Researcher: Which surface does this minibinder cover on its target, a UspA domain-containing protein from Selaginella moellendorffii?

Target: MTRNVGIAIDLSPTSRYALRWALEHFARDGDHIFVLVVRKKEGEDTALFEKAGTPLIPMHDYDEHVLDKYGIQPDPEVFATIREHREKKKFAVDGKVYYGDAREKIIEAVGDLKLDLLVLGSRGLGTVKRALLGSVSNYVINNAPCPVTVVKLPESQSNS

Starting binder: METREEKKERVRREVEEAIKRIREEAKKRGGAYSEFFKNVDLEPFVEVLDELLPDNIVYVVIKDGDKKNIELIFVQ

Predicted structure:
């Protein structure tokens, strides 16, 4: 049976670490990996996708025009990481972008994608302010109907 | 009857002991060891985990009916 695994990222260095960790240590042959990104509602151009988010975006062979349409800047490091680990393990990777509140949309994604598991960074989403420490992660661990793996960023990293 | 501070202190001691066991078992076995906590009070437990966990241990929050369980997993 295929395992549906959600990995929530905001493309910060912290969330990229969580993605690499999940692909390296957590993903198994036969998994379907969903890379979840939640964007703010910052214009009427995203109104079409507010209810259900974007269609699935194949991460192994993406279309730059589609990413532009959804307001996503391609991250070469993320795609390289995905390609590298797909060659070692047989899993599918699709992206999905939601628009709105990350706390609510990540929970909605569990039902929407029938996720069996979630992976989050402890501070990946919203680490810009310490006063908002863990608000998305805290909400998700309290409310998700599936197991949630929380990955802590190594604090000895020299990149600030 | 147990105060929030007393609960957090108890959880801190439990987590510190679990981390020691994980480190010792990882040395002996070369990894693949975890600790499991049933029916935790999530808020004080996670606060302690966020303070104490080294970067080579992750935690999994697992819903068990109305209860929450936590597993600490060693990562190489």

Modeller: It covers a strand, V148 to V151, and the flanking helices. The binder's second strand pairs with it through backbone hydrogen bonds, while its second helix lies against target I141 and N142. Positions 32 to 76 below are the binder's; all others are the target's. The structures and outcomes all come from computation, not measurement.

Researcher: What does F45M/V75P do? F45, in the second helix, has no steady target contact; V75, in the tail, touches target W21 and H25.

Modeller: This variant ranks far higher and becomes the best design so far. M45 makes no lasting contact either, P75 keeps W21, and L42 loses N142. Proline may stiffen the tail, but the contacts don't explain the gain or apportion the credit.

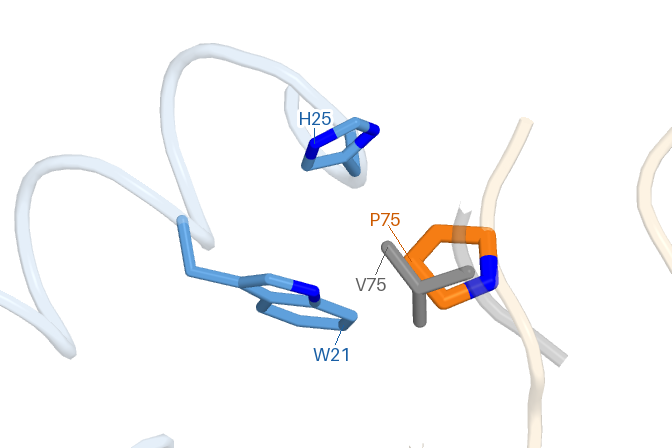
V75P beside target W21 and H25, with the old side chain gray, the new one orange and target residues blue. Throughout, dashed lines are the polar contacts of just the one model drawn; the text follows the consensus of the predictions, so the two can differ.

Researcher: And L42D/V58L/K63Y? Helix residue L42 touches target I141; on the pairing strand, V58 meets W21, T149 and V151, and K63 grazes A144.

Modeller: It is far less likely to bind, by the model, which cannot place it reliably. Putting a charge against hydrophobic I141 is one plausible cause.

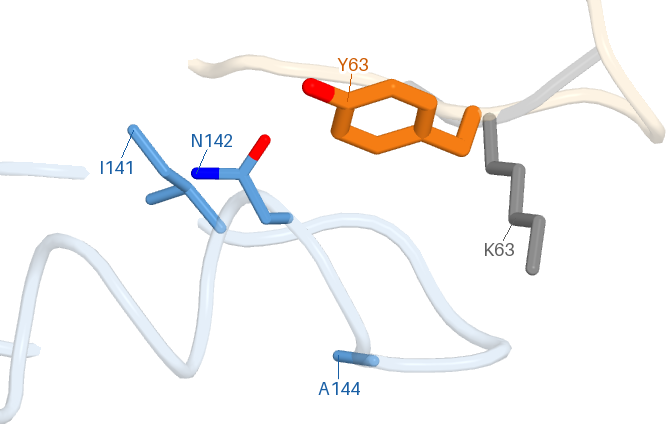
K63Y, laid onto the earlier pose, with target I141, N142 and A144.

Researcher: How about A32S/D50G? Loop residue A32 has no steady contact. Helix residue D50 hydrogen-bonds to target L133's backbone and, through its own backbone, to K152.

Modeller: The pair ranks lower. S32 stays out of the interface, and G50 keeps only the K152 bond. Glycine offers the target loop no side chain and may loosen the helix.

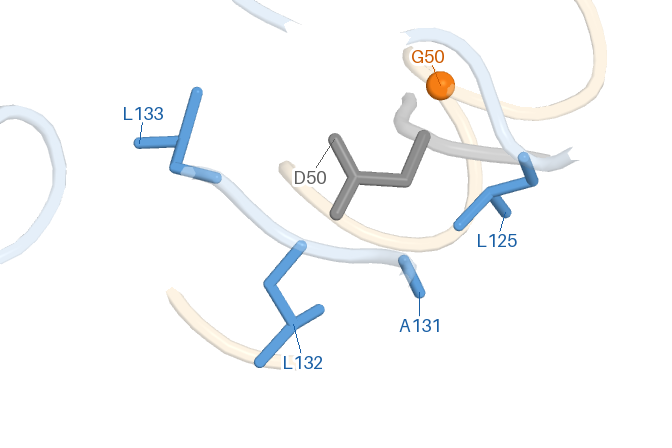
D50G with target L125, A131, L132 and L133.

Researcher: What of L53F/V61D/Q76P? Loop residue L53 bonds through its backbone to target K152, strand residue V61 pairs with V148 and touches I141, and terminal Q76 brushes H25.

Modeller: These are predicted to be very harmful together, leaving no trustworthy pose. Aspartate at 61 would bring charge against I141 and suits strands poorly, though it isn't tested alone.

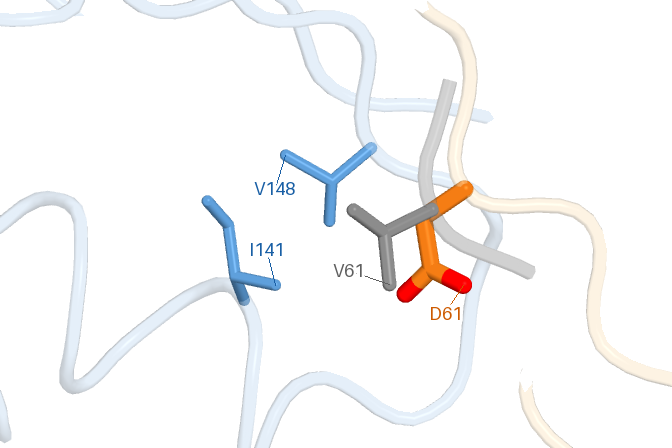
V61D with target I141 and V148.

Researcher: In L49E/D50N/K63I, D50 changes again, along with helix neighbour L49, which skims target K152, and K63, near A144. What follows?

Modeller: The variant is far inferior by the score, and the binder sits differently. E49 forms a salt bridge with K152, N50 touches A131 and bonds to L132's backbone, and I63 meets I141 and pairs with V148, as V61 did. That suggests a slipped strand, which the new contacts fail to offset.

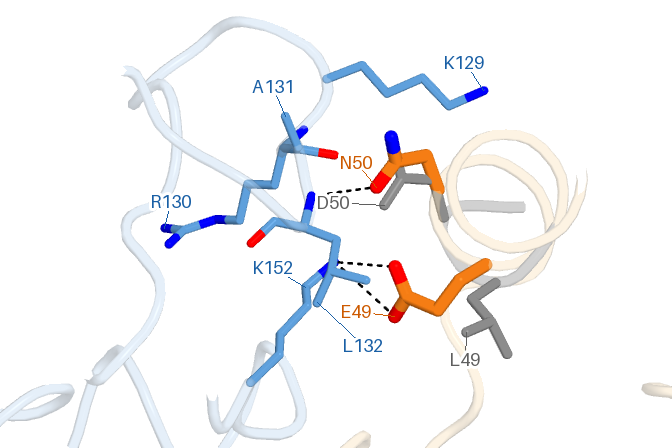
D50N and L49E, with the old binder laid onto the new pose, and target K129 to L132 and K152.

Researcher: What about Y59W alone? Y59, on the pairing strand, shares backbone hydrogen bonding with target V150 and rests against it.

Modeller: It ranks far lower. W59 keeps V150 and adds L133 and I141, but binder K68 loses its bond to N142. The larger ring may wedge the surfaces apart.

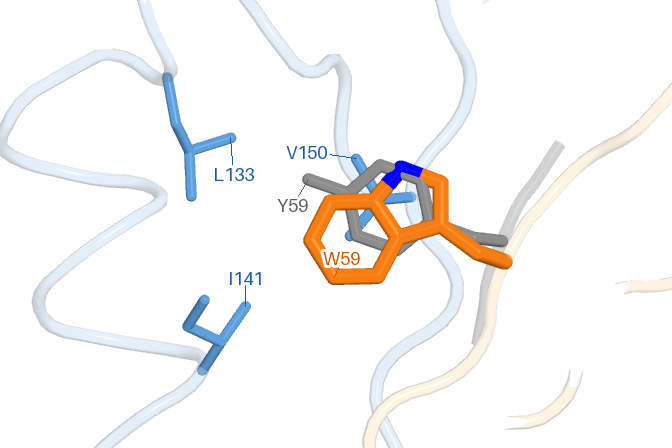
Y59W with target L133, I141 and V150.

Researcher: And D50Q/K68E? D50 bonds to target L133 and K152; K68, on the third strand, touches N142 and bonds to its backbone.

Modeller: By the model, binding is much less likely, and the placement is uncertain. Glutamate cannot donate a hydrogen bond to a backbone carbonyl as lysine can, although Q50 may also contribute.

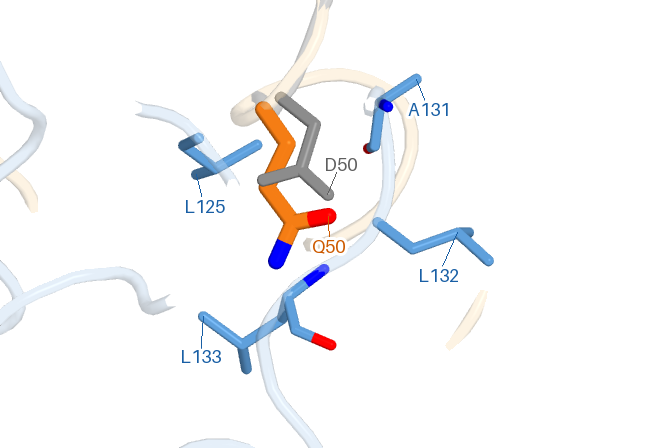
D50Q, laid onto the earlier pose, with target L125, A131, L132 and L133.

Researcher: How does L42V/L53W/P75S fare? The old residues contact target I141, K152 and W21, respectively.

Modeller: It ranks far lower, with no dependable pose. Valine shortens the reach toward I141, tryptophan adds bulk and serine frees the tail; any could matter.

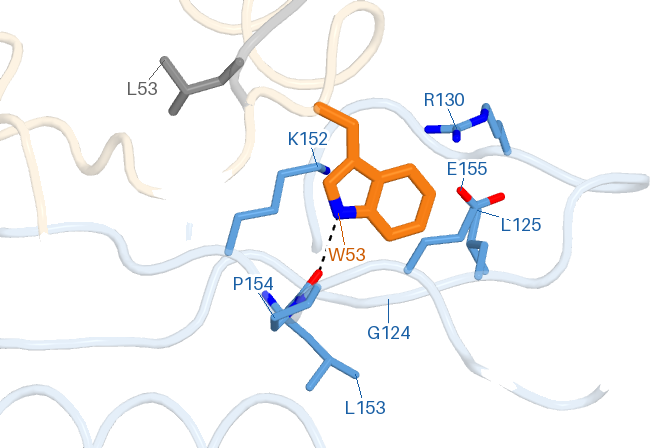
L53W with target G124, L125, R130 and K152 to E155.

Researcher: Consider L49F/V58I. L49 only grazes target K152, while V58 sits against W21, T149 and V151.

Modeller: The prediction is that they are very harmful, and no convincing arrangement emerges. Position 58 may have little spare room, but both its larger replacements come with other changes.

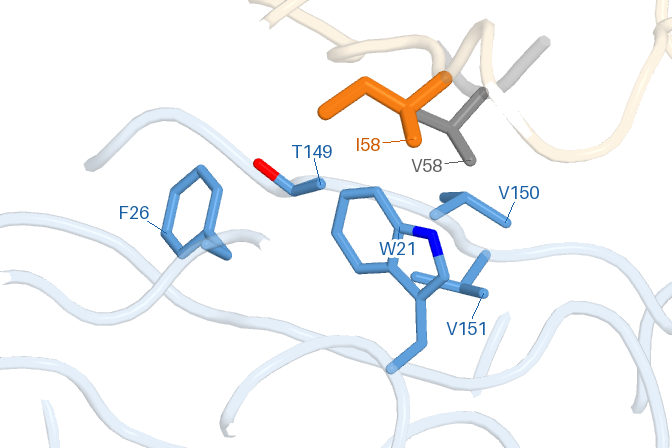
V58I with target W21, F26, T149, V150 and V151.

Researcher: What happens with L53A, where leucine's only target contact is its backbone bond to K152?

Modeller: The variant is far inferior by the score. That bond survives and L42 regains N142, but V58 loses T149. Leucine may brace the loop leading into the pairing strand, consistent with the poor showing of variants carrying phenylalanine or tryptophan here.

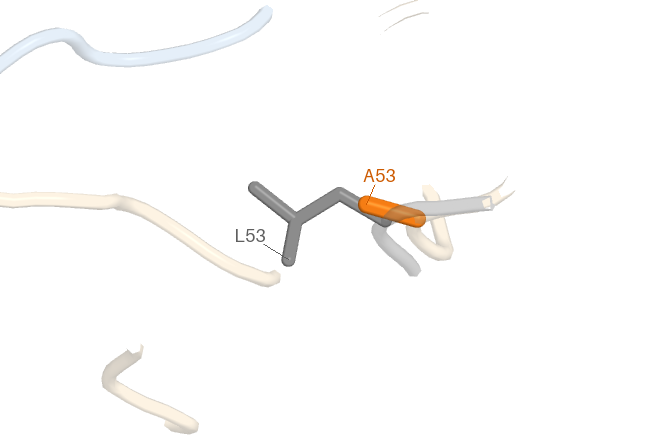
L53A, with no target residue close enough to draw.

Researcher: And K68E/P75E, replacing the lysine bonded to target N142 and the proline against W21?

Modeller: This ranks far lower, and the model cannot settle on a pose. Both variants with K68E do badly, suggesting the lysine matters, but glutamate is also a poor partner for W21's aromatic face.

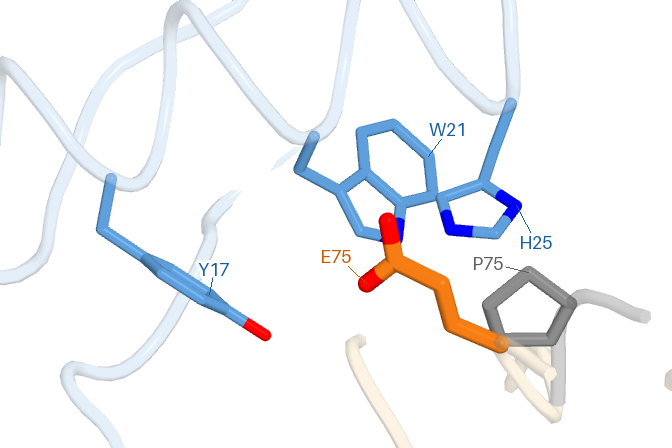
P75E, laid onto the earlier pose, with target Y17, W21 and H25.

Researcher: What does V60T do? V60, on the pairing strand, touches target P147 and T149.

Modeller: It ranks higher and becomes the best design so far. T60 keeps both contacts, adds V148 and hydrogen-bonds to T149. Threonine probably suits the site because it retains valine's branched shape while offering a hydroxyl to a polar neighbour.

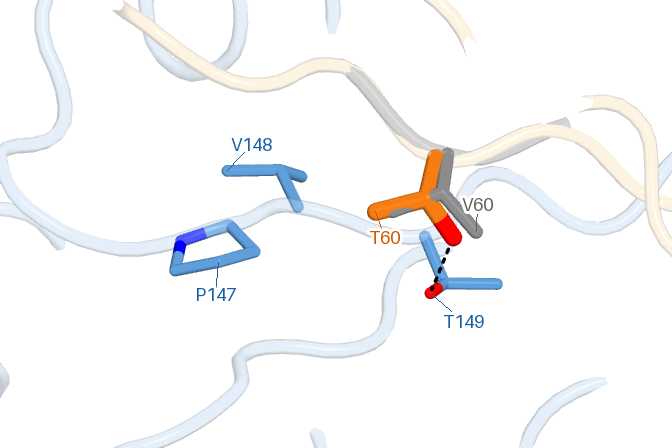
V60T with target P147, V148 and T149.

Researcher: How about I73F? I73, on the third strand, just reaches target F26.

Modeller: It is predicted to be harmless, ranking about level, and isn't carried forward. F73 lies against W21 and F26, but the extra aromatic contact brings no evident benefit.

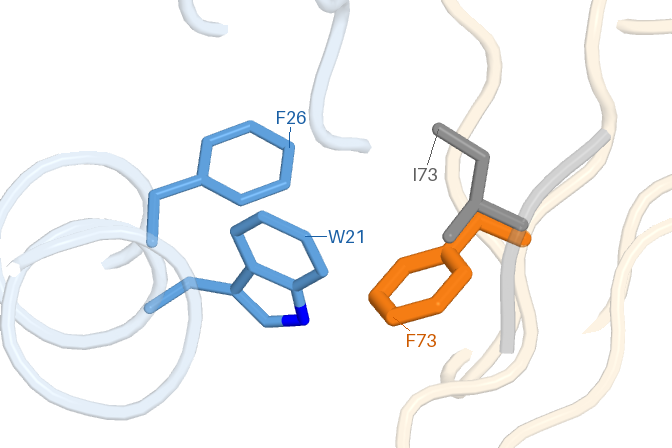
I73F with target W21 and F26.

Researcher: And V61F, where valine touches target I141 and pairs with V148?

Modeller: The model makes it far less likely to bind. F61 keeps the same partners, so the contacts don't explain the drop. With the aspartate variant also faring badly, the site may need something both small and nonpolar.

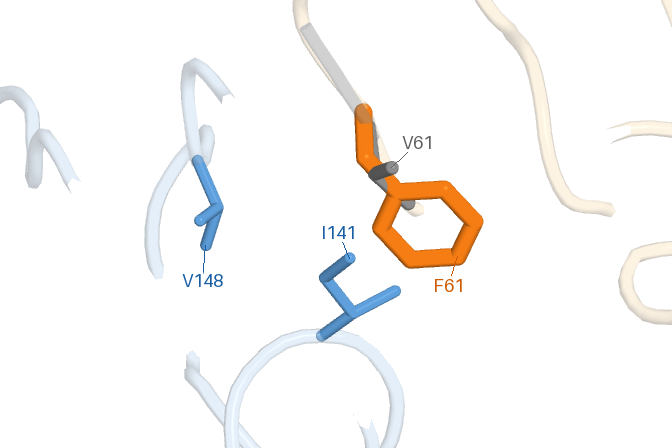
V61F with target I141 and V148.

Researcher: What comes of E47M/T60H/P75Y? Helix residue E47 has no steady contact, T60 touches target P147 to T149, and P75 now meets W21 and H25.

Modeller: The combination is far inferior by the score. M47 remains uninvolved and Y75 keeps both partners. H60 still bonds to T149 but loses P147 and V148, hinting that shape matters alongside the hydrogen bond.

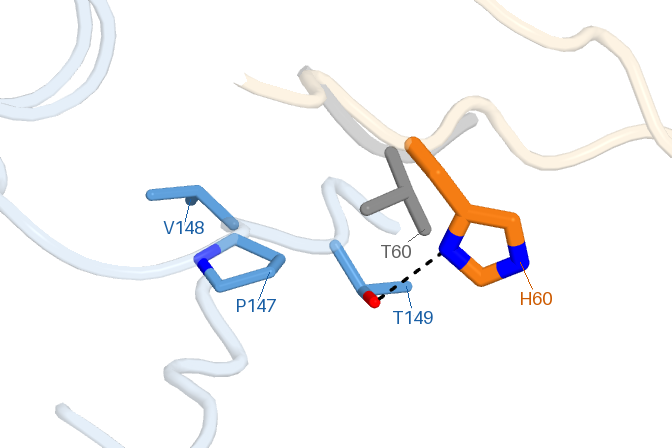
T60H with target P147, V148 and T149.

Researcher: What about Y59L, at the tyrosine that pairs with and leans on target V150?

Modeller: It is predicted to be very harmful, and the pose shifts. L59 keeps only the backbone pairing. V46 and D50 gain contacts with L132, and D50 trades its backbone bond to K152 for a salt bridge, while L42 loses I141 and V58 loses T149. Since tryptophan also does badly, tyrosine's particular size and shape may seat the binder.

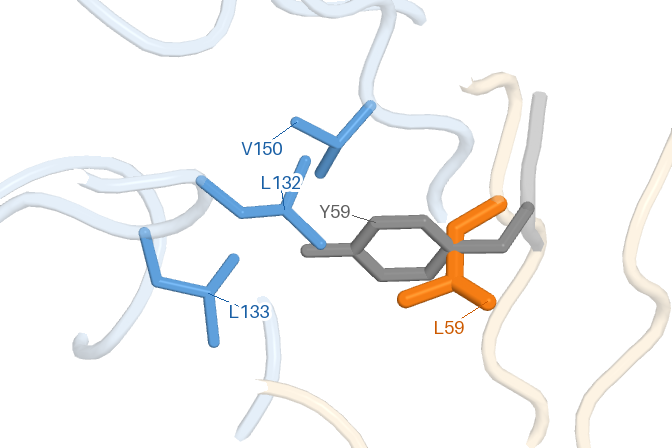
Y59L with target L132, L133 and V150.

Researcher: And D50M/E51A/K63P? D50 now touches target L132 and keeps its backbone bond to K152, helix neighbour E51 brushes K152, and K63 skims A144.

Modeller: This variant ranks higher and is kept. M50 retains the backbone bond and spreads across S122, A131, L133 and K152; A51 grazes A131; P63 nestles against P145, C146 and P147. Methionine may suit this largely nonpolar patch better than the earlier glycine, asparagine or glutamine, and proline may fit the strand's end better than tyrosine or isoleucine. None is isolated, so the credit stays shared.

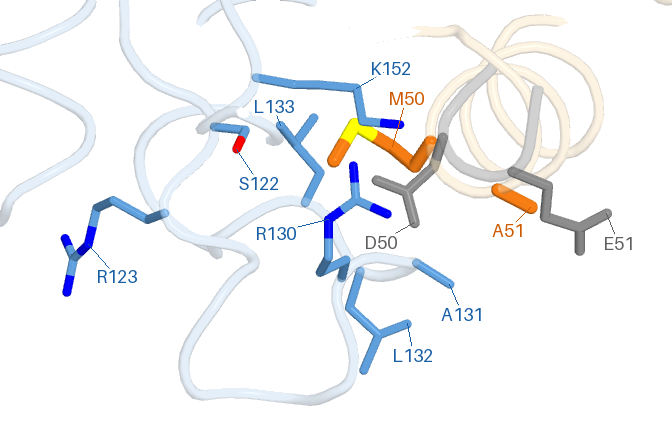
D50M and E51A with target S122, R123, R130 to L133 and K152.

Researcher: Which design is best overall?

Modeller: The one carrying F45M/D50M/E51A/V60T/K63P/V75P. It ranks far higher than the start, with a confidently predicted interface.

Final binder: METREEKKERVRREVEEAIKRIREEAKKRGGAYSEFFKNVDLEPMVEVLMALLPDNIVYTVIPDGDKKNIELIFPQ

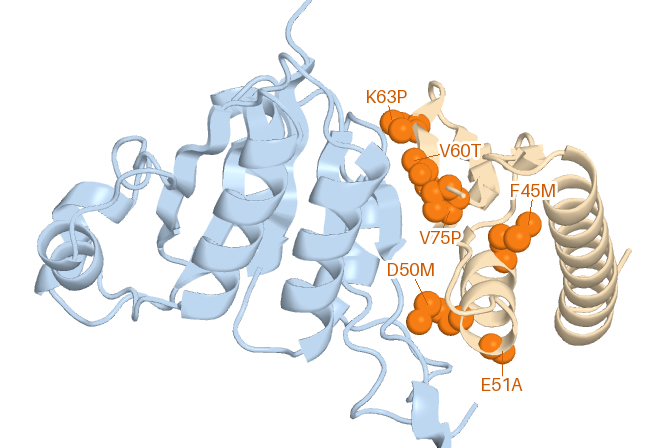
The whole final complex, target pale blue and binder pale orange, with side chains that differ from the start as orange spheres.

Researcher: What does this target want from a binder?

Modeller: The predictions favor a strand paired with target V148 and V150, carrying tyrosine at 59, threonine at 60 for T149, and compact valine at 61 against I141, with leucine at 53 supporting the preceding loop. Single replacements back those choices.

On weaker evidence, they favor valine at 58, nonpolar L42 and V46 over target I141, methionine at 50 by L133, lysine at 68 for N142, and prolines at 63 and 75 against P147 and W21. Binder D55 also forms a modelled salt bridge with target R130, though it is never varied.

They disfavor resizing 59, enlarging 61, trimming 53 and, less certainly, placing acidic side chains against I141, N142 or W21. Extra contacts alone earn little; the predictions favor side chains that fit without disturbing the strand pairing.